# Side-chain preferences at a nanobody interface with a DUF6894 protein

The starting design is a nanobody (VHH) modelled with all three complementarity-determining regions (CDRs) against a DUF6894 domain-containing protein from Phreatobacter. The target sequence may represent just one domain of that protein. All structures and binding outcomes described here come from computation, and none has been measured.

Target sequence: MASYLFDLDEDGSSLPAEQSLDFPTSQAACSEAVRALSEMMAETLLSNGHSRYLCITVRNGVGAAIFRASLKYDAQTLCSGTRPEPE

Starting design: QVQLQESGGGLVQAGGSLKLSCTASGLTSRYYTLGWFRQIARKKREFVASILSFPRSTNYLDSVKGRFIISRDDAKNTLYLQMNSLKPEDTAVYYCAARDGYSRSTEAEDYDYWGQGTQVTVSS

Structure prediction before any mutation:
């Protein structure tokens, strides 16, 4: 078991870790960050309009960054006028 | 079903400390948000603090920051609020709240599950 810190960046707002969490390996800590990132993105897509950026940085027990993962979502409405006008 | 139960409220002198507990059961999401709100009489419930289940990011009402500490124990499914340097204006019914999923909102309407509340009274 070792302690890891997880910094969150949400649309440019930095949320550095305030509490460490224990994982048996660095691979387990990094895998958890990736899982959380995808769940957070899915949850927020329905409420955040057309763009979203989420990033998690994993730091080890001495504070060194060992892993970073991010997701970016961008959506555009593309107008192709297929809807007929009523006459 | 999600059930939340607060405990640890009571009467304390100004400058004193209390630790509130909230046991949670029935949360099925791997990632969720837990929070504390407080309410005086018929006023709107006021955000106090929140914590994400992961990555444990916290958020605090400005007037309690540095005095209150939110934390949780995964093994016991228990949320805590350590309240230090209590003031008479902290007197309220304190509610534990939960939302399935990620949220940084401070609005009570964004939380889905609520406890019954525990009274905290701070005497001058």
């Amino acid at each position: 078991m070792a302690s890891y810190l997880f910094d969150l960046d949400e649309d440019g707002s930095s949320l550095p870790a305030e509490q460490s969490l224990d994982f048996p390996t660095s691979q387990a800590a990094c895998s958890e960050a990736v899982r959380a990132l995808s769940e957070m993105m899915a949850e927020t897509l329905l409420s955040n309009g057309h763009s979203r950026y989420l990033c998690i940085t994993v730091r080890n027990g001495v504070g060194a960054a060992i892993f970073r993962a991010s997701l970016k979502y961008d959506a555009q409405t593309l107008c192709s006028g297929t809807r007929p006008e009523p006459e | 079903q999600v059930q939340l139960q607060e405990s640890g409220g009571g009467l304390v002198q100004a400058g004193g400390s209390l630790k509130l507990s909230c046991t949670a059961s029935g949360l099925t999401s791997r990632y969720y948000t837990l929070g504390w709100f407080r309410q005086i009489a018929r006023k709107k419930r006021e955000f106090v603090a929140s914590i994400l289940s992961f990555p444990r990011s916290t958020n605090y009402l400005d007037s309690v920051k540095g005095r209150f500490i939110i934390s949780r124990d995964d093994a016991k499914n228990t949320l805590y609020l350590q309240m230090n340097s209590l003031k008479p204006e902290d007197t309220a019914v304190y509610y534990c709240a939960a939302r399935d999923g990620y949220s940084r909102s401070t609005e009570a309407e964004d939380y889905d599950y609520w406890g019954q509340g525990t009274q905290v009274t701070v005497s001058s």

Residues are numbered sequentially along each chain, without an antibody numbering scheme. In CDR1, Arg30 forms a salt bridge with target Glu32, while Tyr31 lies along the same helix. In CDR2, Phe54, Pro55 and Arg56 cover a largely hydrophobic patch that includes target Phe6, Leu21 and Met40, and Thr58 hydrogen-bonds to target Glu18. In CDR3, Arg99 pairs with target Glu43, Tyr102 hydrogen-bonds to target Glu10, and Arg104 rests on target Leu15.

Each mutant is built from, and compared with, the best design so far, called the parent sequence.

## 1. Y31F

With Y31F in CDR1, predicted affinity decreases sharply. The parent's Tyr31 packs against target Arg35, Ala36 and Glu39, and hydrogen-bonds to Glu32 and the Ala36 backbone. The mutant cannot be placed on the target with confidence. Phenylalanine lacks only the hydroxyl, which suggests that this group helps anchor the loop. Tyr31 stays.

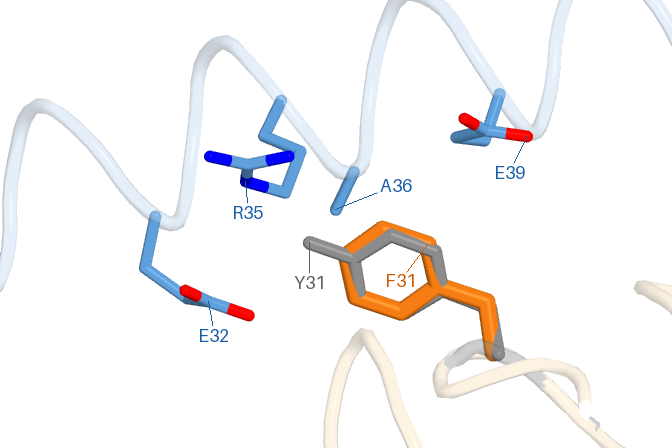
Y31F laid onto the parent's pose, with the old side chain in gray, the new one in orange, and target Glu32, Arg35, Ala36 and Glu39 in blue. Here and below, any dashes link polar atoms that lie close in one sampled model; only those that persist from model to model count as bonds in the text.

## 2. G101R

The CDR3 edit G101R is predicted to be beneficial. Gly101 only grazes target Glu43, whereas arginine packs against it and forms a salt bridge, a likely source of the gain. Elsewhere, binder Pro55 picks up target Leu8 and binder Phe54 loses target Phe23. This mutant becomes the parent sequence.

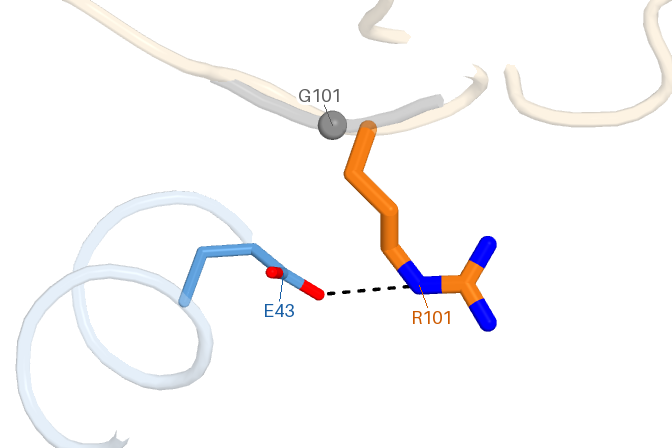
G101R beside target Glu43.

## 3. Y31H and T58S

When Y31H in CDR1 is combined with T58S in CDR2, the modelled interface deteriorates. His31 hydrogen-bonds to target Glu32 and Glu39 but lacks tyrosine's bonds to the helix backbone, perhaps because it is shorter. Ser58 preserves threonine's hydrogen bond to target Glu18. The contacts point toward position 31, although the paired edits cannot be separated. Neither is kept.

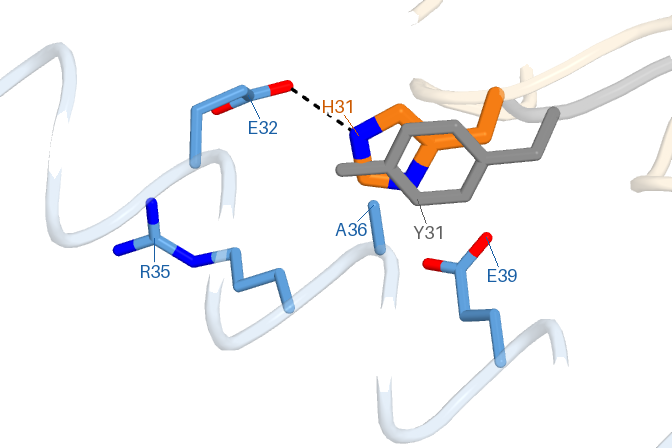
Y31H with target Glu32, Arg35, Ala36 and Glu39.

## 4. P55A

P55A in CDR2 is computed to be strongly unfavorable. Proline packs against Phe6 and Leu8 on a target strand, which alanine hardly reaches, and binder Tyr31 also loses its bond to the target Ala36 backbone. The proline ring probably both fills hydrophobic space and holds the loop in shape. The parent sequence stands.

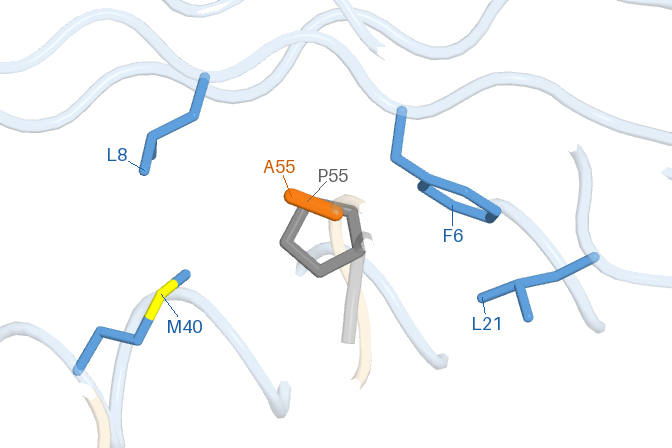
P55A with target Phe6, Leu8, Leu21 and Met40.

## 5. S57N

Predicted affinity increases with S57N in CDR2. Serine simply rests against target Leu15, while asparagine hydrogen-bonds to the backbone of target Pro16 and to Glu18, against which it also packs. Binder Thr58 gains a backbone hydrogen bond to Glu18, though Pro55 loses target Leu8. The longer amide appears well suited to the polar groups of this target loop, and the edit is carried forward.

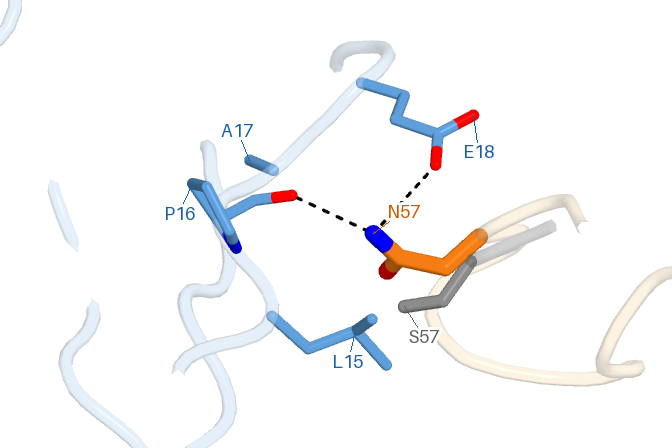
S57N beside target Leu15, Pro16, Ala17 and Glu18.

## 6. Y31R

The CDR1 edit Y31R is predicted to be highly deleterious. Arginine forms salt bridges with target Glu32 and Glu39, but it sits close to the like charge of target Arg35 and lacks tyrosine's bond to the Ala36 backbone. Binder Asn57 and Thr58 lose hydrogen bonds to target Glu18, and Arg99 loses its salt bridge with target Glu43. The new charge pairs seem to come at the expense of the wider fit, and the edit is dropped.

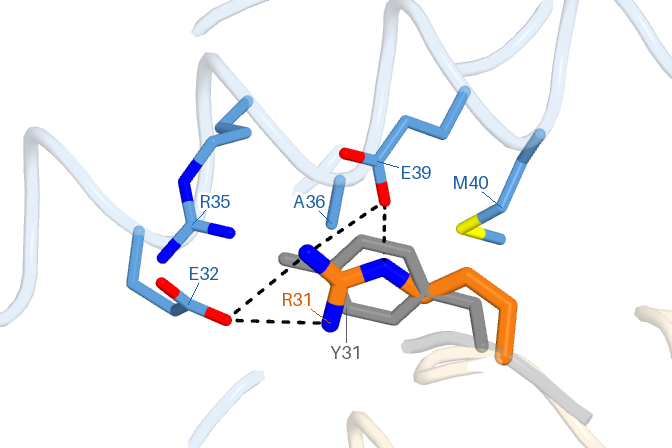
Y31R among target Glu32, Arg35, Ala36, Glu39 and Met40.

## 7. Y31F and Y102G

Pairing Y31F in CDR1 with Y102G in CDR3 makes the modelled interface deteriorate severely. No reliable pose emerges. Besides the Tyr31 hydroxyl, the mutant gives up the Tyr102 side chain, which hydrogen-bonds to target Glu10 and packs against Met40. Because Y31F alone has a similar effect on the starting design, the cost of Y102G cannot be judged. Both tyrosines remain.

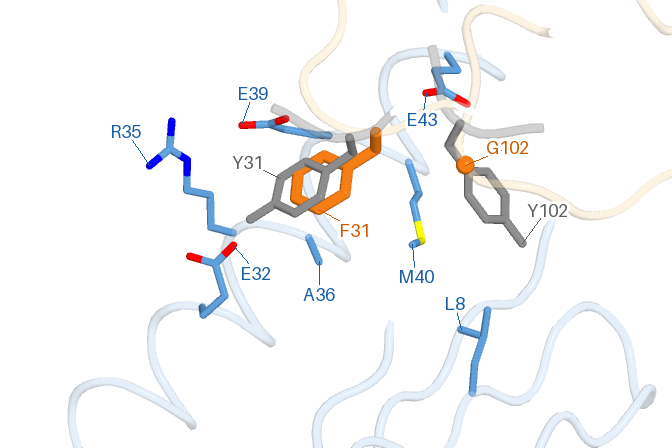
Y31F and Y102G with target Leu8, Glu32, Arg35, Ala36, Glu39, Met40 and Glu43.

## 8. A108P

A108P in CDR3 is predicted to be neutral. Neither alanine nor proline makes persistent contact with the target, and the loop appears to tolerate the added rigidity without profiting from it. The parent sequence keeps Ala108.

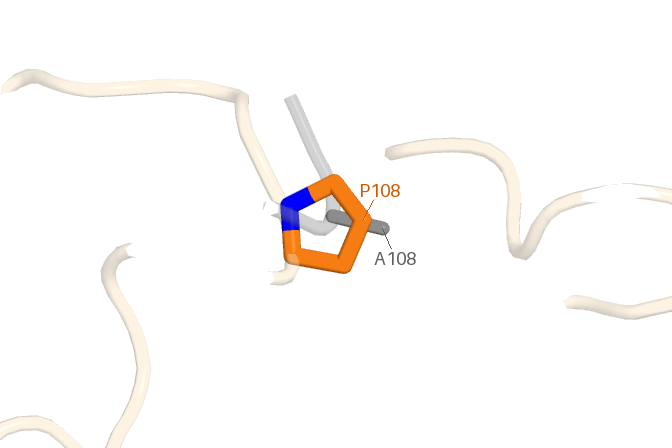
A108P, with no target residue near enough to be drawn.

## 9. R30V and F54L

Predicted affinity decreases steeply with R30V in CDR1 and F54L in CDR2 together. In the parent sequence, Arg30 pairs with target Glu32, and Phe54 packs against target Phe6, Leu21, Glu32 and Ala36, spanning strands and helix. Valine cannot form a salt bridge, and leucine offers less surface than an aromatic ring. Either loss could explain why the mutant has no dependable pose, and both edits are discarded.

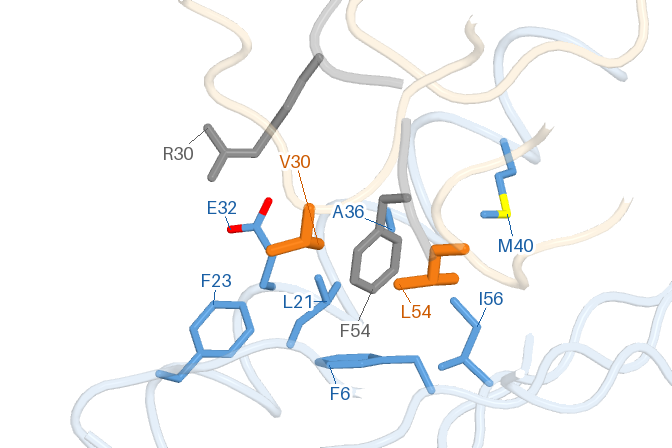
F54L and R30V with target Phe6, Leu21, Phe23, Glu32, Ala36, Met40 and Ile56.

## 10. Y31L and T58S

The combination of Y31L in CDR1 and T58S in CDR2 is computed to be very unfavorable. Leu31 packs against target Ala36, Glu39 and Met40 but cannot supply tyrosine's hydrogen bonds. Ser58 this time only brushes target Glu18 and Gln19, and binder Asn57 also loses its bond to Glu18. With polar contacts missing from both loops, neither edit can be singled out, and neither is retained.

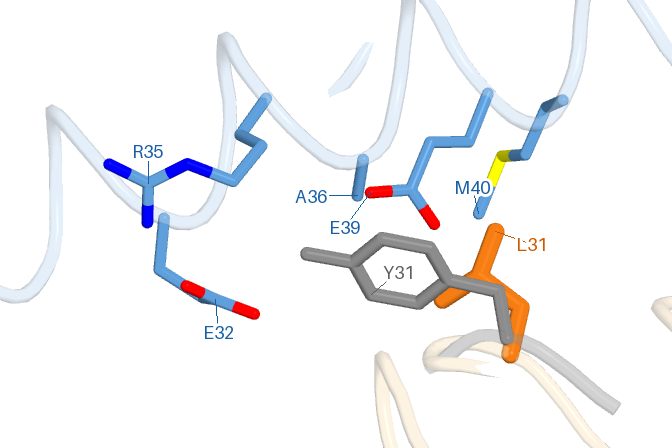
Y31L with target Glu32, Arg35, Ala36, Glu39 and Met40.

## 11. R101K

R101K in CDR3 leaves predicted affinity essentially unchanged. Lysine reproduces both the packing and the salt bridge with target Glu43, suggesting that a long, positive side chain matters more than the particular charged group. Arg101 stays in the parent sequence.

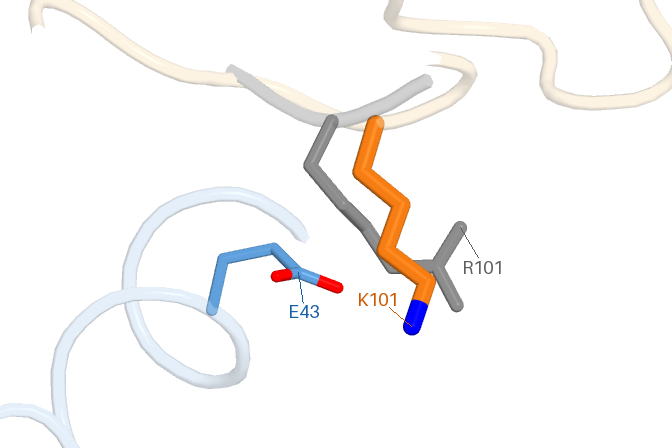
R101K beside target Glu43.

## 12. Y31S and R56K

With Y31S in CDR1 and R56K in CDR2, the modelled interface deteriorates greatly. Ser31 touches target Met40 and hydrogen-bonds through its backbone to Glu39, but tyrosine's bonds to Glu32 and Ala36 are gone. Lys56 keeps arginine's contact with target Leu21 and loses Gln19, while binder Asn57 and Thr58 lose bonds to target Glu18. Serine's hydroxyl probably lacks the reach to replace tyrosine's, although R56K may share the cost. The mutant is set aside.

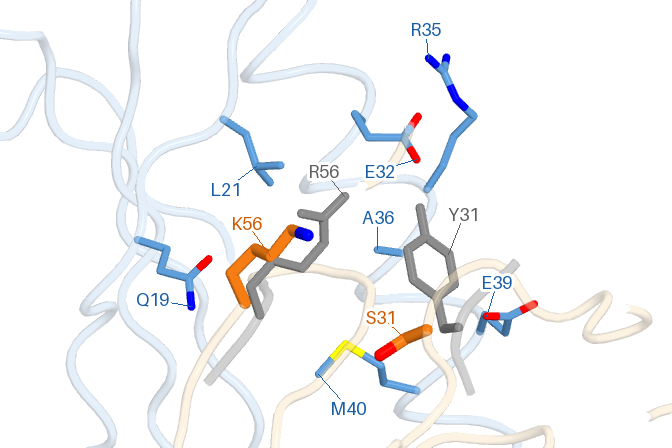
Y31S and R56K with target Gln19, Leu21, Glu32, Arg35, Ala36, Glu39 and Met40.

## 13. Y102R

Y102R in CDR3 is predicted to be strongly deleterious. Arginine turns the hydrogen bond with target Glu10 into a salt bridge and still packs against Met40. However, binder Arg99 and Arg101 both lose their salt bridges with target Glu43, and Pro55 loses target Phe6. Another positive charge may unsettle an already basic loop, or the tyrosine ring may be needed to position it. Tyr102 is retained.

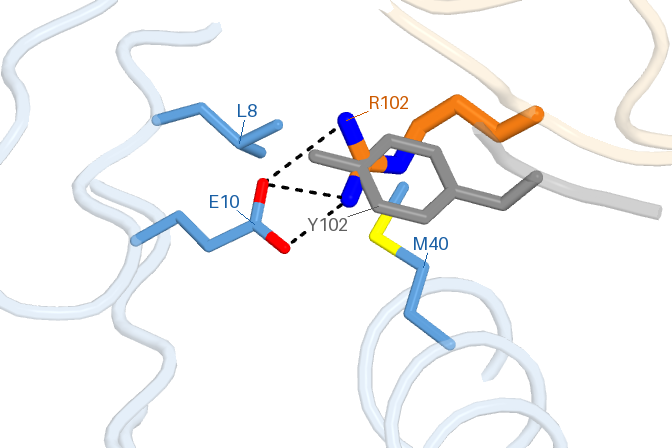
Y102R with target Leu8, Glu10 and Met40.

## 14. L52N and R56P

The modelled interface improves with L52N and R56P, both in CDR2. Position 52 has no lasting target contact before or after, and Pro56 packs against target Gln19 and Leu21 as arginine does. Binder Phe54 gains target Ala33, while Asn57 loses its bond to target Glu18. These small shifts do not explain the result. Proline may stiffen the loop in a suitable shape, but neither edit is tested alone. Both enter the parent sequence.

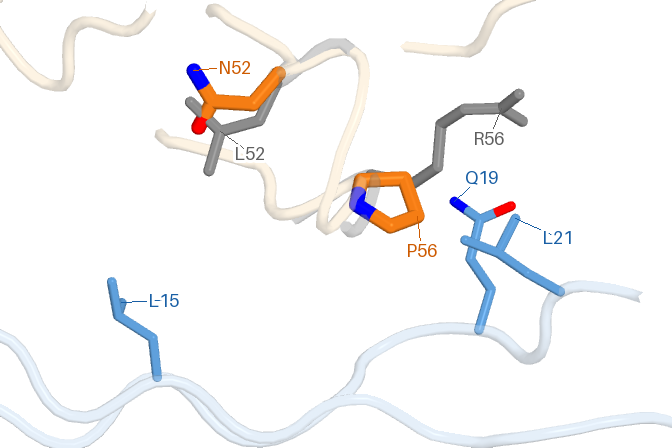
R56P and L52N with target Leu15, Gln19 and Leu21.

## 15. Y31W

A large decrease in predicted affinity follows Y31W in CDR1. Tryptophan packs against the same target helix residues as tyrosine but hydrogen-bonds to neither Glu32 nor the Ala36 backbone, and binder Arg30 loses its packing against target Arg35. Aromatic bulk appears insufficient without a well-placed polar group. The edit is not adopted.

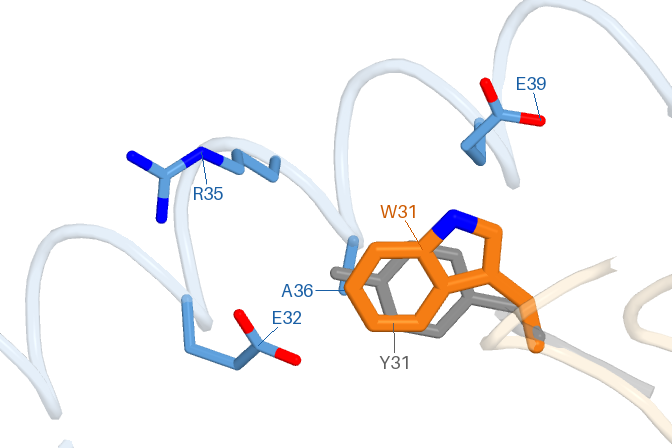
Y31W with target Glu32, Arg35, Ala36 and Glu39.

## 16. I51P

I51P, at the base of CDR2, is computed to be highly unfavorable. Neither residue contacts the target consistently, so the effect is probably indirect: proline lacks a backbone NH and may distort the strand supporting the loop. Binder Pro56 and Asn57 gain contacts with target Gln19 and Glu18, respectively. However, Tyr102 loses its hydrogen bond to target Glu10, and Tyr31 and Thr58 lose packing against target Glu32 and Glu18. Ile51 stays.

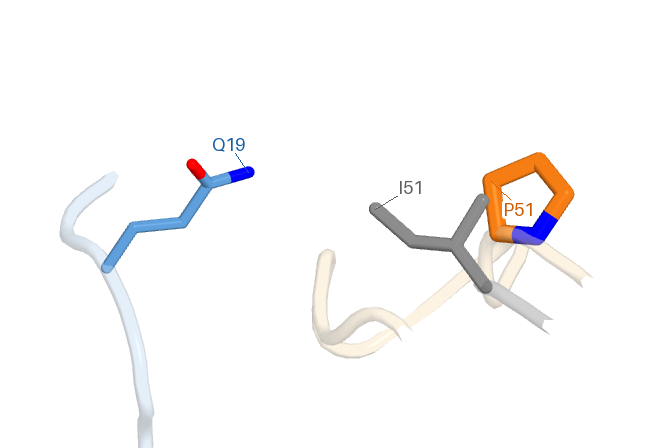
I51P with target Gln19.

## What the target asks of a binder

The best design is mutant 14, carrying L52N, R56P, S57N and G101R. Its interface is modelled with confidence, and its predicted affinity is far higher than that of the starting design.

Final design: QVQLQESGGGLVQAGGSLKLSCTASGLTSRYYTLGWFRQIARKKREFVASINSFPPNTNYLDSVKGRFIISRDDAKNTLYLQMNSLKPEDTAVYYCAARDRYSRSTEAEDYDYWGQGTQVTVSS

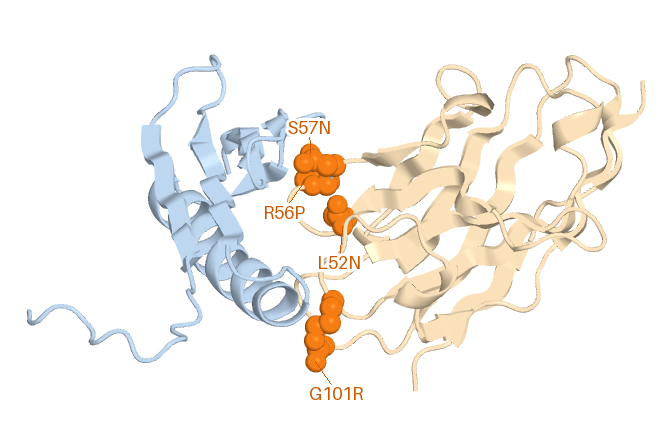
The final complex, with the target in pale blue, the binder in pale orange, and side chains that differ from the start as orange spheres.

Against the target helix, the predictions favor tyrosine at binder position 31, where it combines packing with hydrogen bonds to Glu32 and the Ala36 backbone. Every replacement tried, alone or paired, loses that backbone bond or a dependable pose, and lowers predicted affinity. For the hydrophobic patch around target Phe6, Leu21 and Met40, they favor Pro55 beside Phe54, although Phe54 is only ever changed together with Arg30, the partner of target Glu32.

Along the target loop containing Glu18, the predictions favor the polar pair Asn57 and Thr58, though only Thr58 keeps steady contact in the final model. Asn52 and Pro56 are supported only as a pair. In CDR3, they favor arginine or lysine at position 101, joining Arg99 at target Glu43, and tyrosine at position 102, reaching target Glu10 and Met40.

The predictions argue against shrinking Pro55, placing proline at position 51, or trading the tyrosine at position 31 or 102 for arginine. Although this face of the target is rich in glutamate, an added salt bridge is computed to help at position 101, where it fills a vacancy, and not where it displaces an anchoring tyrosine.